# Recognition of a Streptomyces PknH-like domain by a minibinder

A lone arginine stands on a helix beside a patch of aliphatic and aromatic side chains, bordered on the far side by a β-strand. This site belongs to a PknH-like extracellular domain-containing protein from an unclassified Streptomyces, the target of an 82-residue minibinder.

Target sequence: MISPSALGAQWNPAGGGSDRQDTLLKSKANKADCQTFLERLRSGNLMGATPSAKATEAFAQPSRSARMTYQVASYSQADADKGMAWLKTLPNVCDGFTAVDTSGNKVIAQVFQTSLPKAGDDRFGVRMSMVSTVQGLKTTLALEAAAARVGPNVISVTNGGLGGAGHADTQQAIGSGAQRLQKVLAGQTPPG

Starting binder: RKIKITLPNGTVITFEFAPGASISEIASAVNIFLAVILDFLGMPYSPDSKFEADDSFTPEELAEIKRRNDEYMARYQKLKNQ

Structure prediction before any mutation:
Amino acid sequence: MISPSALGAQWNPAGGGSDRQDTLLKSKANKADCQTFLERLRSGNLMGATPSAKATEAFAQPSRSARMTYQVASYSQADADKGMAWLKTLPNVCDGFTAVDTSGNKVIAQVFQTSLPKAGDDRFGVRMSMVSTVQGLKTTLALEAAAARVGPNVISVTNGGLGGAGHADTQQAIGSGAQRLQKVLAGQTPPG
Amino acid sequence: RKIKITLPNGTVITFEFAPGASISEIASAVNIFLAVILDFLGMPYSPDSKFEADDSFTPEELAEIKRRNDEYMARYQKLKNQ
């Protein structure tokens, strides 16, 4: 089993998404910004702008039915700032909302800010819970979405699934990612 | 424009670039992003990594991107060993 060195849990490389998680993320939300958040989670485009370059890798944690998407991307400075600012609005706008899943079932959702280590020039993280009850059977999706900015470059992480989201893994991915990005950018000028 | 880099252990990293990016800008982004991702994975770089690209790249362009990345990573690994 191959695990990223920054993560404390057993994580495997992942090929695709989870059908159940993706189905809940396809729900139609009753608030426009919260719908936008679901769409950005599905597309892996948390900043909302088209990056000039991006690299993406995904991991799975089968014991928690969890998935992590790790992305590094470059934007215009304005787009990176706008994406970070938008993310910061979510705990106020989406502290509670409803949605309808693809089968017509009601979903109750909340978005709260999560803590992150100081990292990069800016960072922010949120945790979303989506709860659907069908014939007494409760399904809960817990998903963290976090970003750290270093200049025009953004580390983006989504982490979670139907068995929950490991907050420590989100913190480690953001902290180590931003730190490494800072070091790489500081060293990109060639000697001479 | 897309590049896939397959690491020796089979892990695939997918890169995407804006249509107007120059080869130099693309090579720089590959260097930076791959360094960040390899460090996150706890893996050293290997020149045996396979670079594949979509039809928007000529073979010469892809070879140049890989050549620059191999040089960058060799320098980067040398600095890390200090």
């Amino acid at each position: 089993m191959i695990s990223p060195s920054a993560l404390g849990a057993q994580w495997n490389p992942a090929g695709g998404g989870s059908d159940r998680q993706d189905t809940l993320l396809k729900s139609k939300a009753n608030k426009a910004d919260c719908q936008t958040f679901l769409e950005r989670l599905r597309s892996g485009n948390l900043m909302g702008a088209t990056p000039s370059a991006k690299a993406t890798e995904a991991f799975a944690q089968p014991s928690r039915s969890a998935r992590m998407t790790y992305q590094v991307a470059s934007y215009s400075q304005a787009d990176a700032d706008k994406g970070m600012a938008w993310l910061k609005t979510l705990p106020n706008v989406c502290d509670g909302f409803t949605a309808v899943d693809t089968s017509g079932n009601k979903v109750i959702a909340q978005v709260f800010q999560t803590s992150l280590p100081k990292a990069g020039d800016d960072r922010f993280g949120v945790r979303m819970s989506m709860v659907s009850t069908v014939q007494g059977l409760k399904t809960t999706l817990a998903l963290e979405a976090a970003a750290a900015r270093v200049g025009p470059n953004v580390i983006s992480v989504t982490n979670g699934g139907l068995g929950g989201a490991g907050h420590a893994d989100t913190q480690q991915a953001i902290g180590s990612g931003a730190q490494r990005l800072q070091k790489v950018l500081a060293g990109q000028t060639p000697p001479g | 424009r897309k590049i896939k880099i397959t690491l020796p252990n089979g892990t695939v990293i997918t890169f995407e670039f804006a249509p107007g990016a120059s080869i130099s800008e693309i090579a720089s982004a590959v260097n930076i992003f791959l360094a960040v991702i390899l460090d996150f994975l706890g893996m050293p770089y290997s020149p045996d990594s396979k670079f594949e690209a979509d039809d928007s790249f000529t073979p010469e362009e892809l070879a140049e991107i890989k050549r620059r990345n191999d040089e960058y990573m060799a320098r980067y690994q040398k600095l890390k060993n200090q």

All structures and outcomes here were computed, so statements about binding describe the predicted quality of an interface that no experiment has tested.

In the starting model, the binder's second strand and the following loop formed backbone hydrogen bonds with target Ser52, Lys54 and Thr56. Its first helix covered the nonpolar patch and reached the arginine, Arg180, while its second helix touched target Val184. Each variant was compared with its parent sequence, the best design at that point.

## 1. F40M

F40M left predicted stability about the same. In the binder's first helix, Phe40 had lain among target Pro4, Ala6, Leu7, Phe59, Tyr70 and Ala173, with its backbone bonded to Ser5. Methionine kept only Leu7, Phe59 and Tyr70, apparently enough for a flexible hydrophobic substitute. The parent retained phenylalanine.

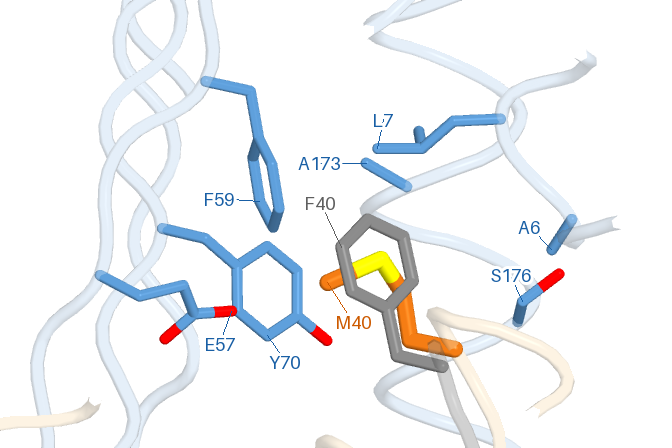
F40M, with the old side chain gray, the new one orange, and target residues including Leu7, Phe59 and Tyr70 blue. Dashes in these pictures mark polar contacts in a single prediction; the text follows the consensus of the predictions, so the two can differ.

## 2. Q77E

Q77E was computed to be neutral and was not kept. Neither residue at this second-helix position made a lasting target contact, and small packing shifts elsewhere had no net effect.

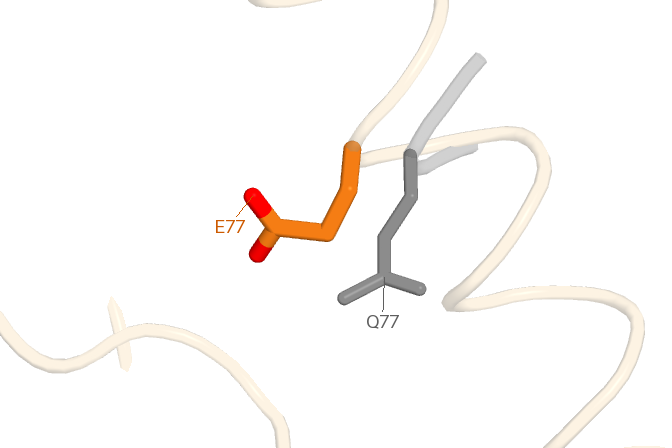
Q77E, with no target residue near enough to draw.

## 3. F33A/A35Q/V36D

F33A/A35Q/V36D was predicted to destabilize the complex severely and was discarded. In the parent's first helix, Phe33 had covered target strand residues including Ala53, Ala55 and Val72; Ala35 had met Val184; and Val36 had rested against Arg180, Leu181 and Val184. The variant could not be placed reliably on the target. Removing a ring and introducing charge into a nonpolar patch were plausible causes, but no mutation was tested alone.

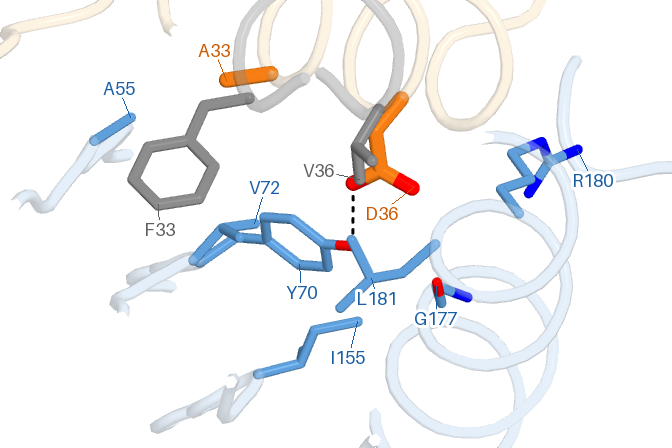
V36D and F33A near target Ala55, Val72, Arg180 and Leu181.

## 4. E16V

In silico, E16V performed on a par with the parent sequence, which stayed unchanged. Valine preserved both the packing and the backbone hydrogen bond with target Lys54, suggesting that this strand position did not depend on a negative charge.

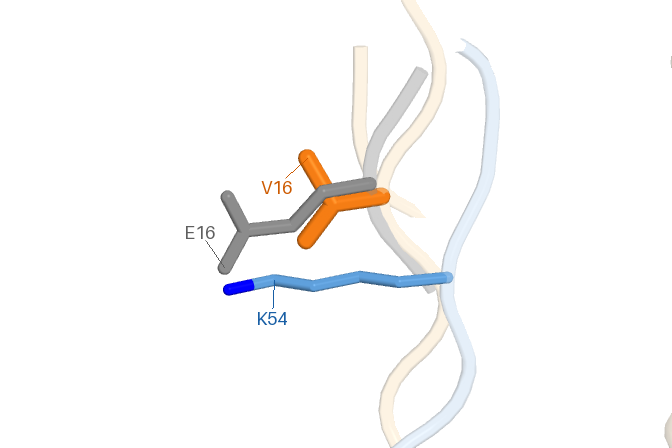
E16V beside target Lys54.

## 5. T11S

T11S was predicted to stabilize the complex and entered the parent sequence. Thr11, in the binder's second strand, had only grazed target Pro13 and Glu57. Serine hydrogen-bonded to Glu57, and binder Ile13 settled against the same residue, although binder Ala35 and Val36 lost their packing with target Val184. Removing the methyl group may have let the hydroxyl orient more freely.

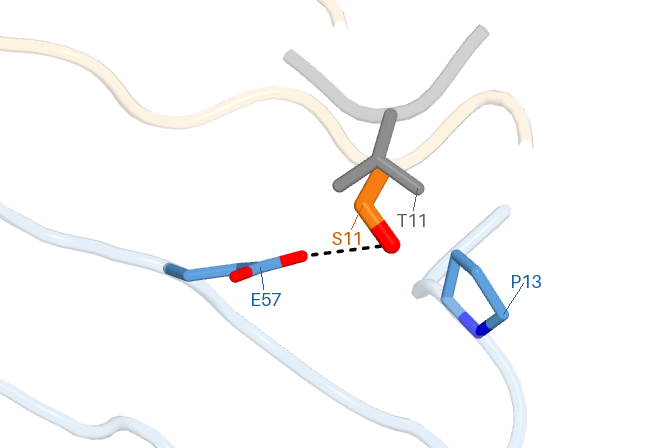
T11S with target Pro13 and Glu57.

## 6. E25D

Shortening a first-helix acid through E25D made no appreciable computed difference. Neither side chain engaged the target consistently, and glutamate stayed.

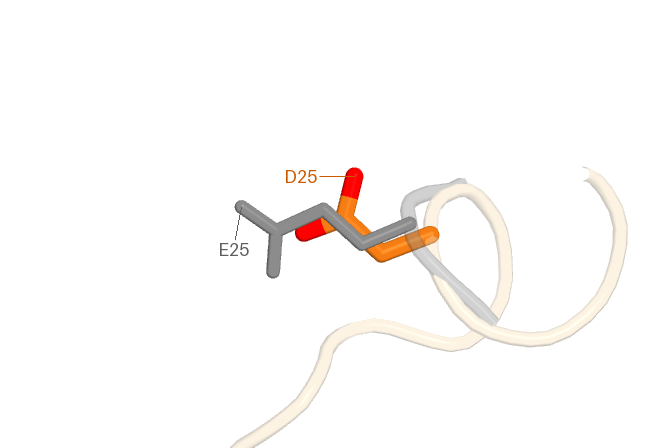
E25D, with no target residue within drawing range.

## 7. A21L/L41A/Y72W

The A21L/L41A/Y72W variant outperformed its parent in silico and replaced it. In the binder's second helix, Tyr72 had only brushed target Val184, whereas tryptophan lay against Val184 and Pro190. Binder Ala41 maintained leucine's contact with target Phe59, loop residue Leu21 just reached Ser52, and binder Ile37 gained contact with Glu57. The broader indole surface offered an attractive explanation, though its contribution was not isolated.

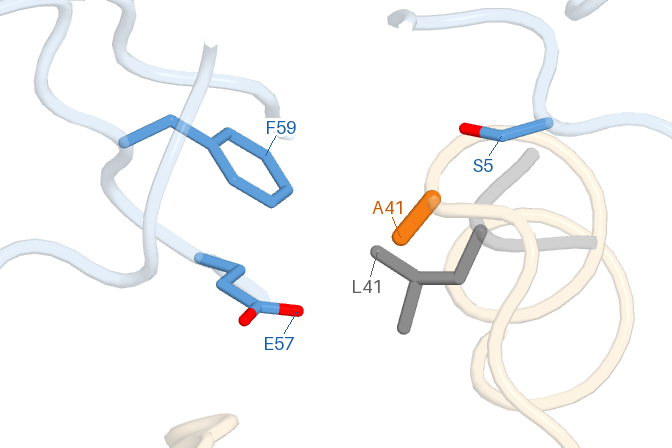
L41A with target Ser5, Glu57 and Phe59.

## 8. S11K/A18L/K80V

S11K/A18L/K80V was computed to be unfavorable and was dropped. Binder Ser11, by now resting on target Pro13, became a lysine that touched Phe59 and formed a salt bridge with Glu57. Binder Leu18 kept the backbone bond to Ser52 and added Pro51, while position 80 remained marginal to Arg180.

Elsewhere, binder Ser28 gained a hydrogen bond to target Gln188, but binder Ile13, Ile37 and Phe40 lost contact with Glu57, Val72 and Ala6, respectively. The new polar interactions may not have repaid the disturbed packing.

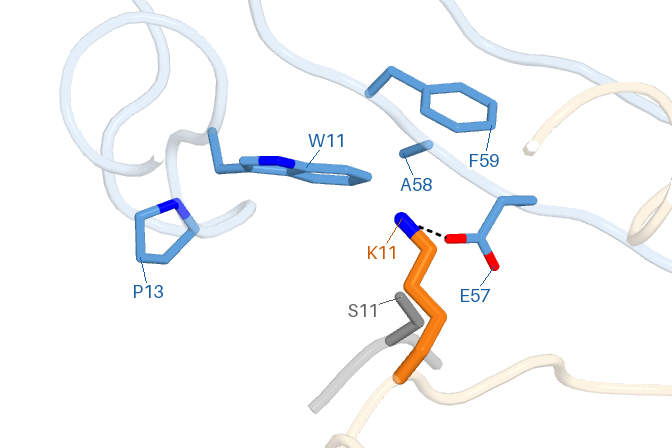
S11K near target Pro13, Glu57 and Phe59.

## 9. Y76Q

With Y76Q, expected binding remained about level, and the parent kept tyrosine. In the second helix, Tyr76 had hydrogen-bonded to target Arg180 and leaned on Val184; glutamine scarcely reached the arginine. Binder Asp39 also lost its salt bridge to Arg180, and the like-charged binder Lys80 drew near it, while Ser28 gained a bond to target Gln188. The polar links to Arg180 thus appeared dispensable, perhaps because water competes for such groups.

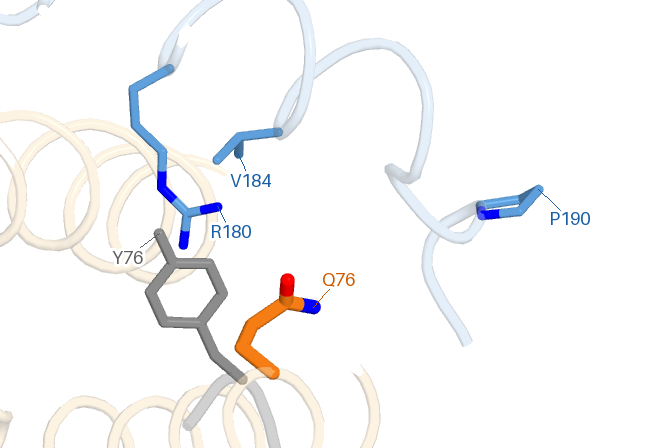
Y76Q with target Arg180, Val184 and Pro190.

## 10. I37E

I37E was expected to be a weaker binder and was rejected. From the first helix, Ile37 had contacted target Ala55, Glu57, Tyr70 and Val72. Glutamate occupied much the same place but brought its charge close to Glu57. Repulsion and the cost of stripping water from a carboxylate probably both contributed.

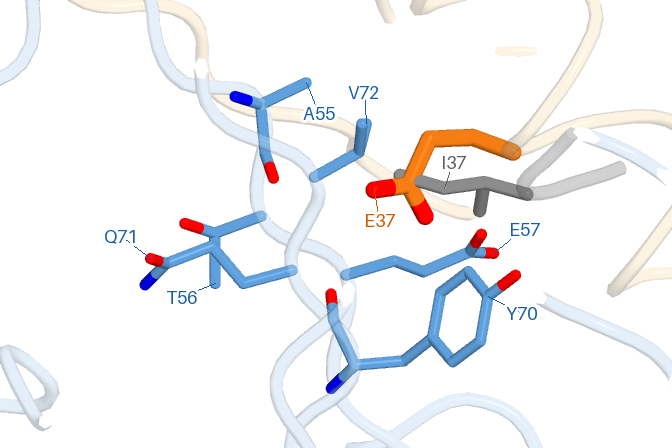
I37E among target Ala55, Glu57, Tyr70 and Val72.

## 11. V12R/F17N/L21I

V12R/F17N/L21I underperformed in silico and was set aside. Binder positions 12 and 21 touched the target only lightly before and after. The clearer change was at strand residue Phe17, whose packing on target Ala53 dwindled to a glancing contact with asparagine. Binder Ile37 also lost Val72. Loss of the ring was the likeliest cause, although the other mutations could not be excluded.

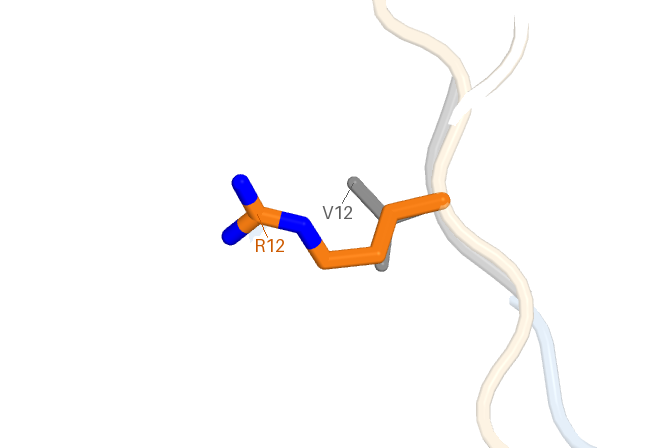
V12R, with no target residue close enough to appear.

## 12. L21A/A41S/S49A

Predicted stability was essentially unaltered by L21A/A41S/S49A, which was not carried forward. Binder Ser41 still met target Phe59, Ala21 gave up a faint contact with Ser52, and loop position 49 remained unengaged. This hinted that Leu21 had mattered little in variant 7.

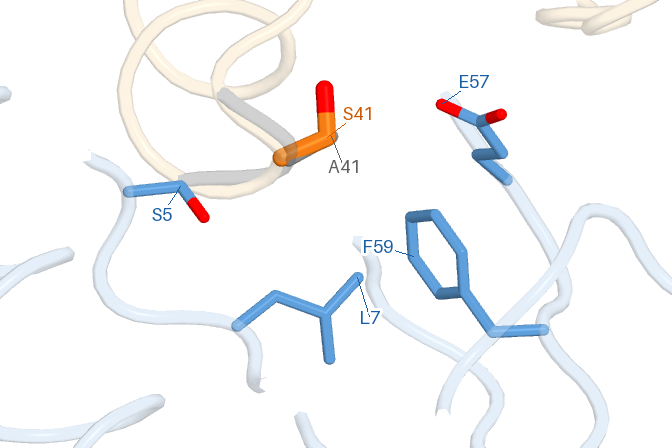
A41S near target Leu7, Glu57 and Phe59.

## 13. I32Y/A35E/N81H

I32Y/A35E/N81H was predicted to destabilize the complex, so the parent stood. In the first helix, Tyr32 kept isoleucine's contacts with target Val184 and Leu185, added Leu181, and hydrogen-bonded to Ser74 and Asn153. Binder Glu35 formed a salt bridge with Arg180, which alanine had only skimmed; position 81 made no persistent contact.

However, binder Val36 and Trp72 lost their packing on target Val72 and Val184, respectively, and Tyr76 lost its bond to Arg180. The larger side chains may together have displaced their neighbors.

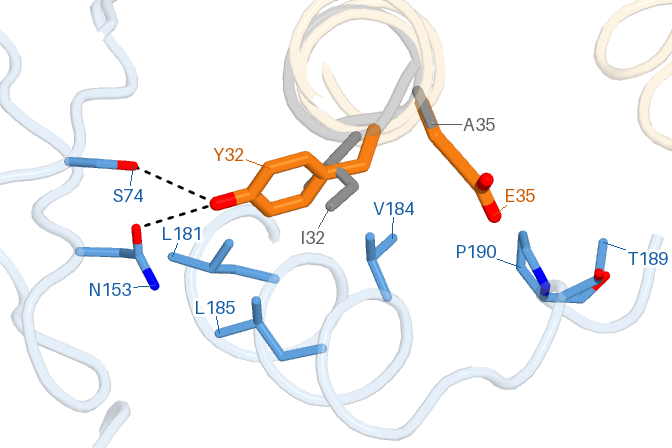
I32Y and A35E with target Ser74, Asn153, Leu181, Val184 and Leu185.

## 14. T14E

T14E proved neutral in silico and was not adopted. This strand position bonded to target Thr56 through its backbone, which glutamate supplied equally well.

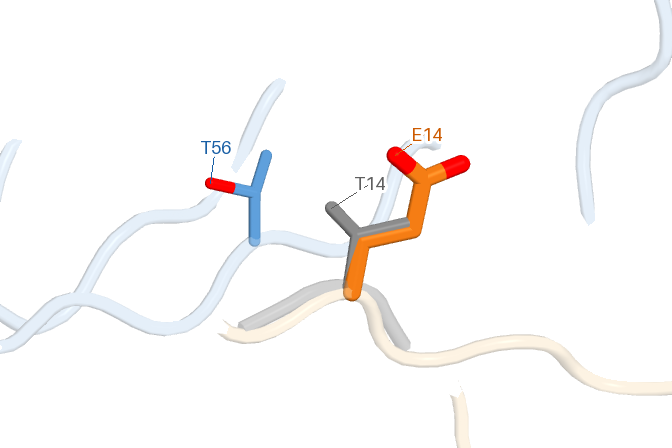
T14E beside target Thr56.

## 15. F40D

F40D was computed to be unfavorable and was not retained. Binder Phe40 had nestled among target Ala6, Leu7, Phe59, Met68, Tyr70 and Ala173, with backbone bonds to Ala6 and Leu7. Aspartate contacted only Tyr70 and Ser176, hydrogen-bonding to both. The binder's polar links to Arg180 also disappeared, but variant 9 had tolerated that loss. Since methionine had been acceptable here in an earlier parent, lost hydrophobic burial seemed the better explanation.

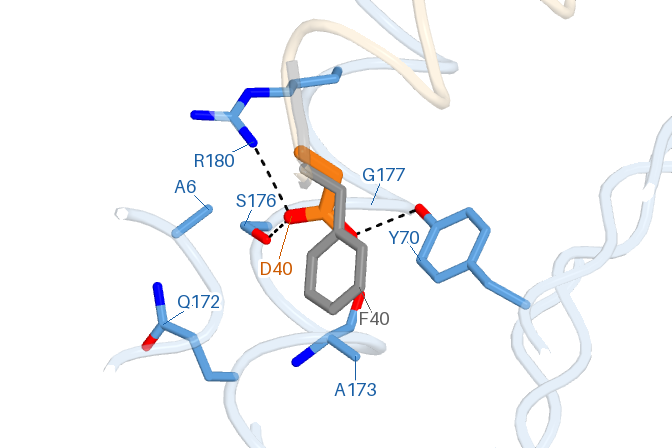
F40D near target Ala6, Tyr70, Ala173 and Ser176.

## The resulting design and the target's preferences

The best predicted design carried T11S/A21L/L41A/Y72W, from variants 5 and 7.

Final sequence: RKIKITLPNGSVITFEFAPGLSISEIASAVNIFLAVILDFAGMPYSPDSKFEADDSFTPEELAEIKRRNDEWMARYQKLKNQ

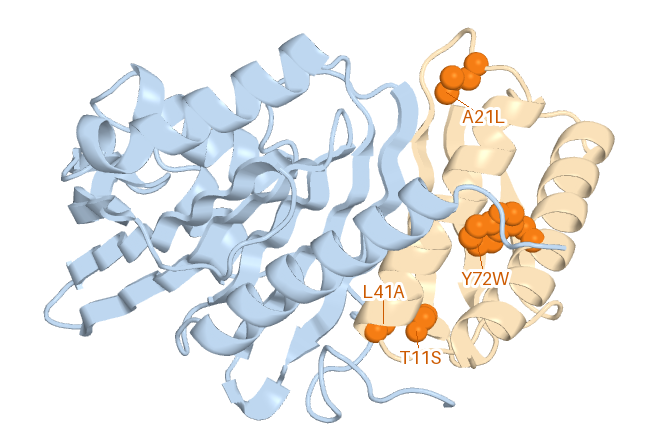
The final complex, with the target pale blue, the binder pale orange and side chains differing from the start as orange spheres.

The predictions favored backbone pairing of binder positions 14, 16 and 18 with target Thr56, Lys54 and Ser52, with latitude in the side chains at 14 and 16. Alongside this, they favored a nonpolar binder face: aromatic rings at 15, 17 and 33, compact aliphatic residues at 32, 36 and 37, and phenylalanine or methionine at 40. Serine was preferred to threonine at 11, small residues sufficed at 41, and tryptophan at 72 belonged to a favorable combination.

The clearest things to avoid were acids at binder positions 37 and 40. Combined mutations also cautioned against removing the rings at 17 and 33 or crowding positions 32 and 35. In these models, new salt bridges did not compensate when the surrounding packing was lost.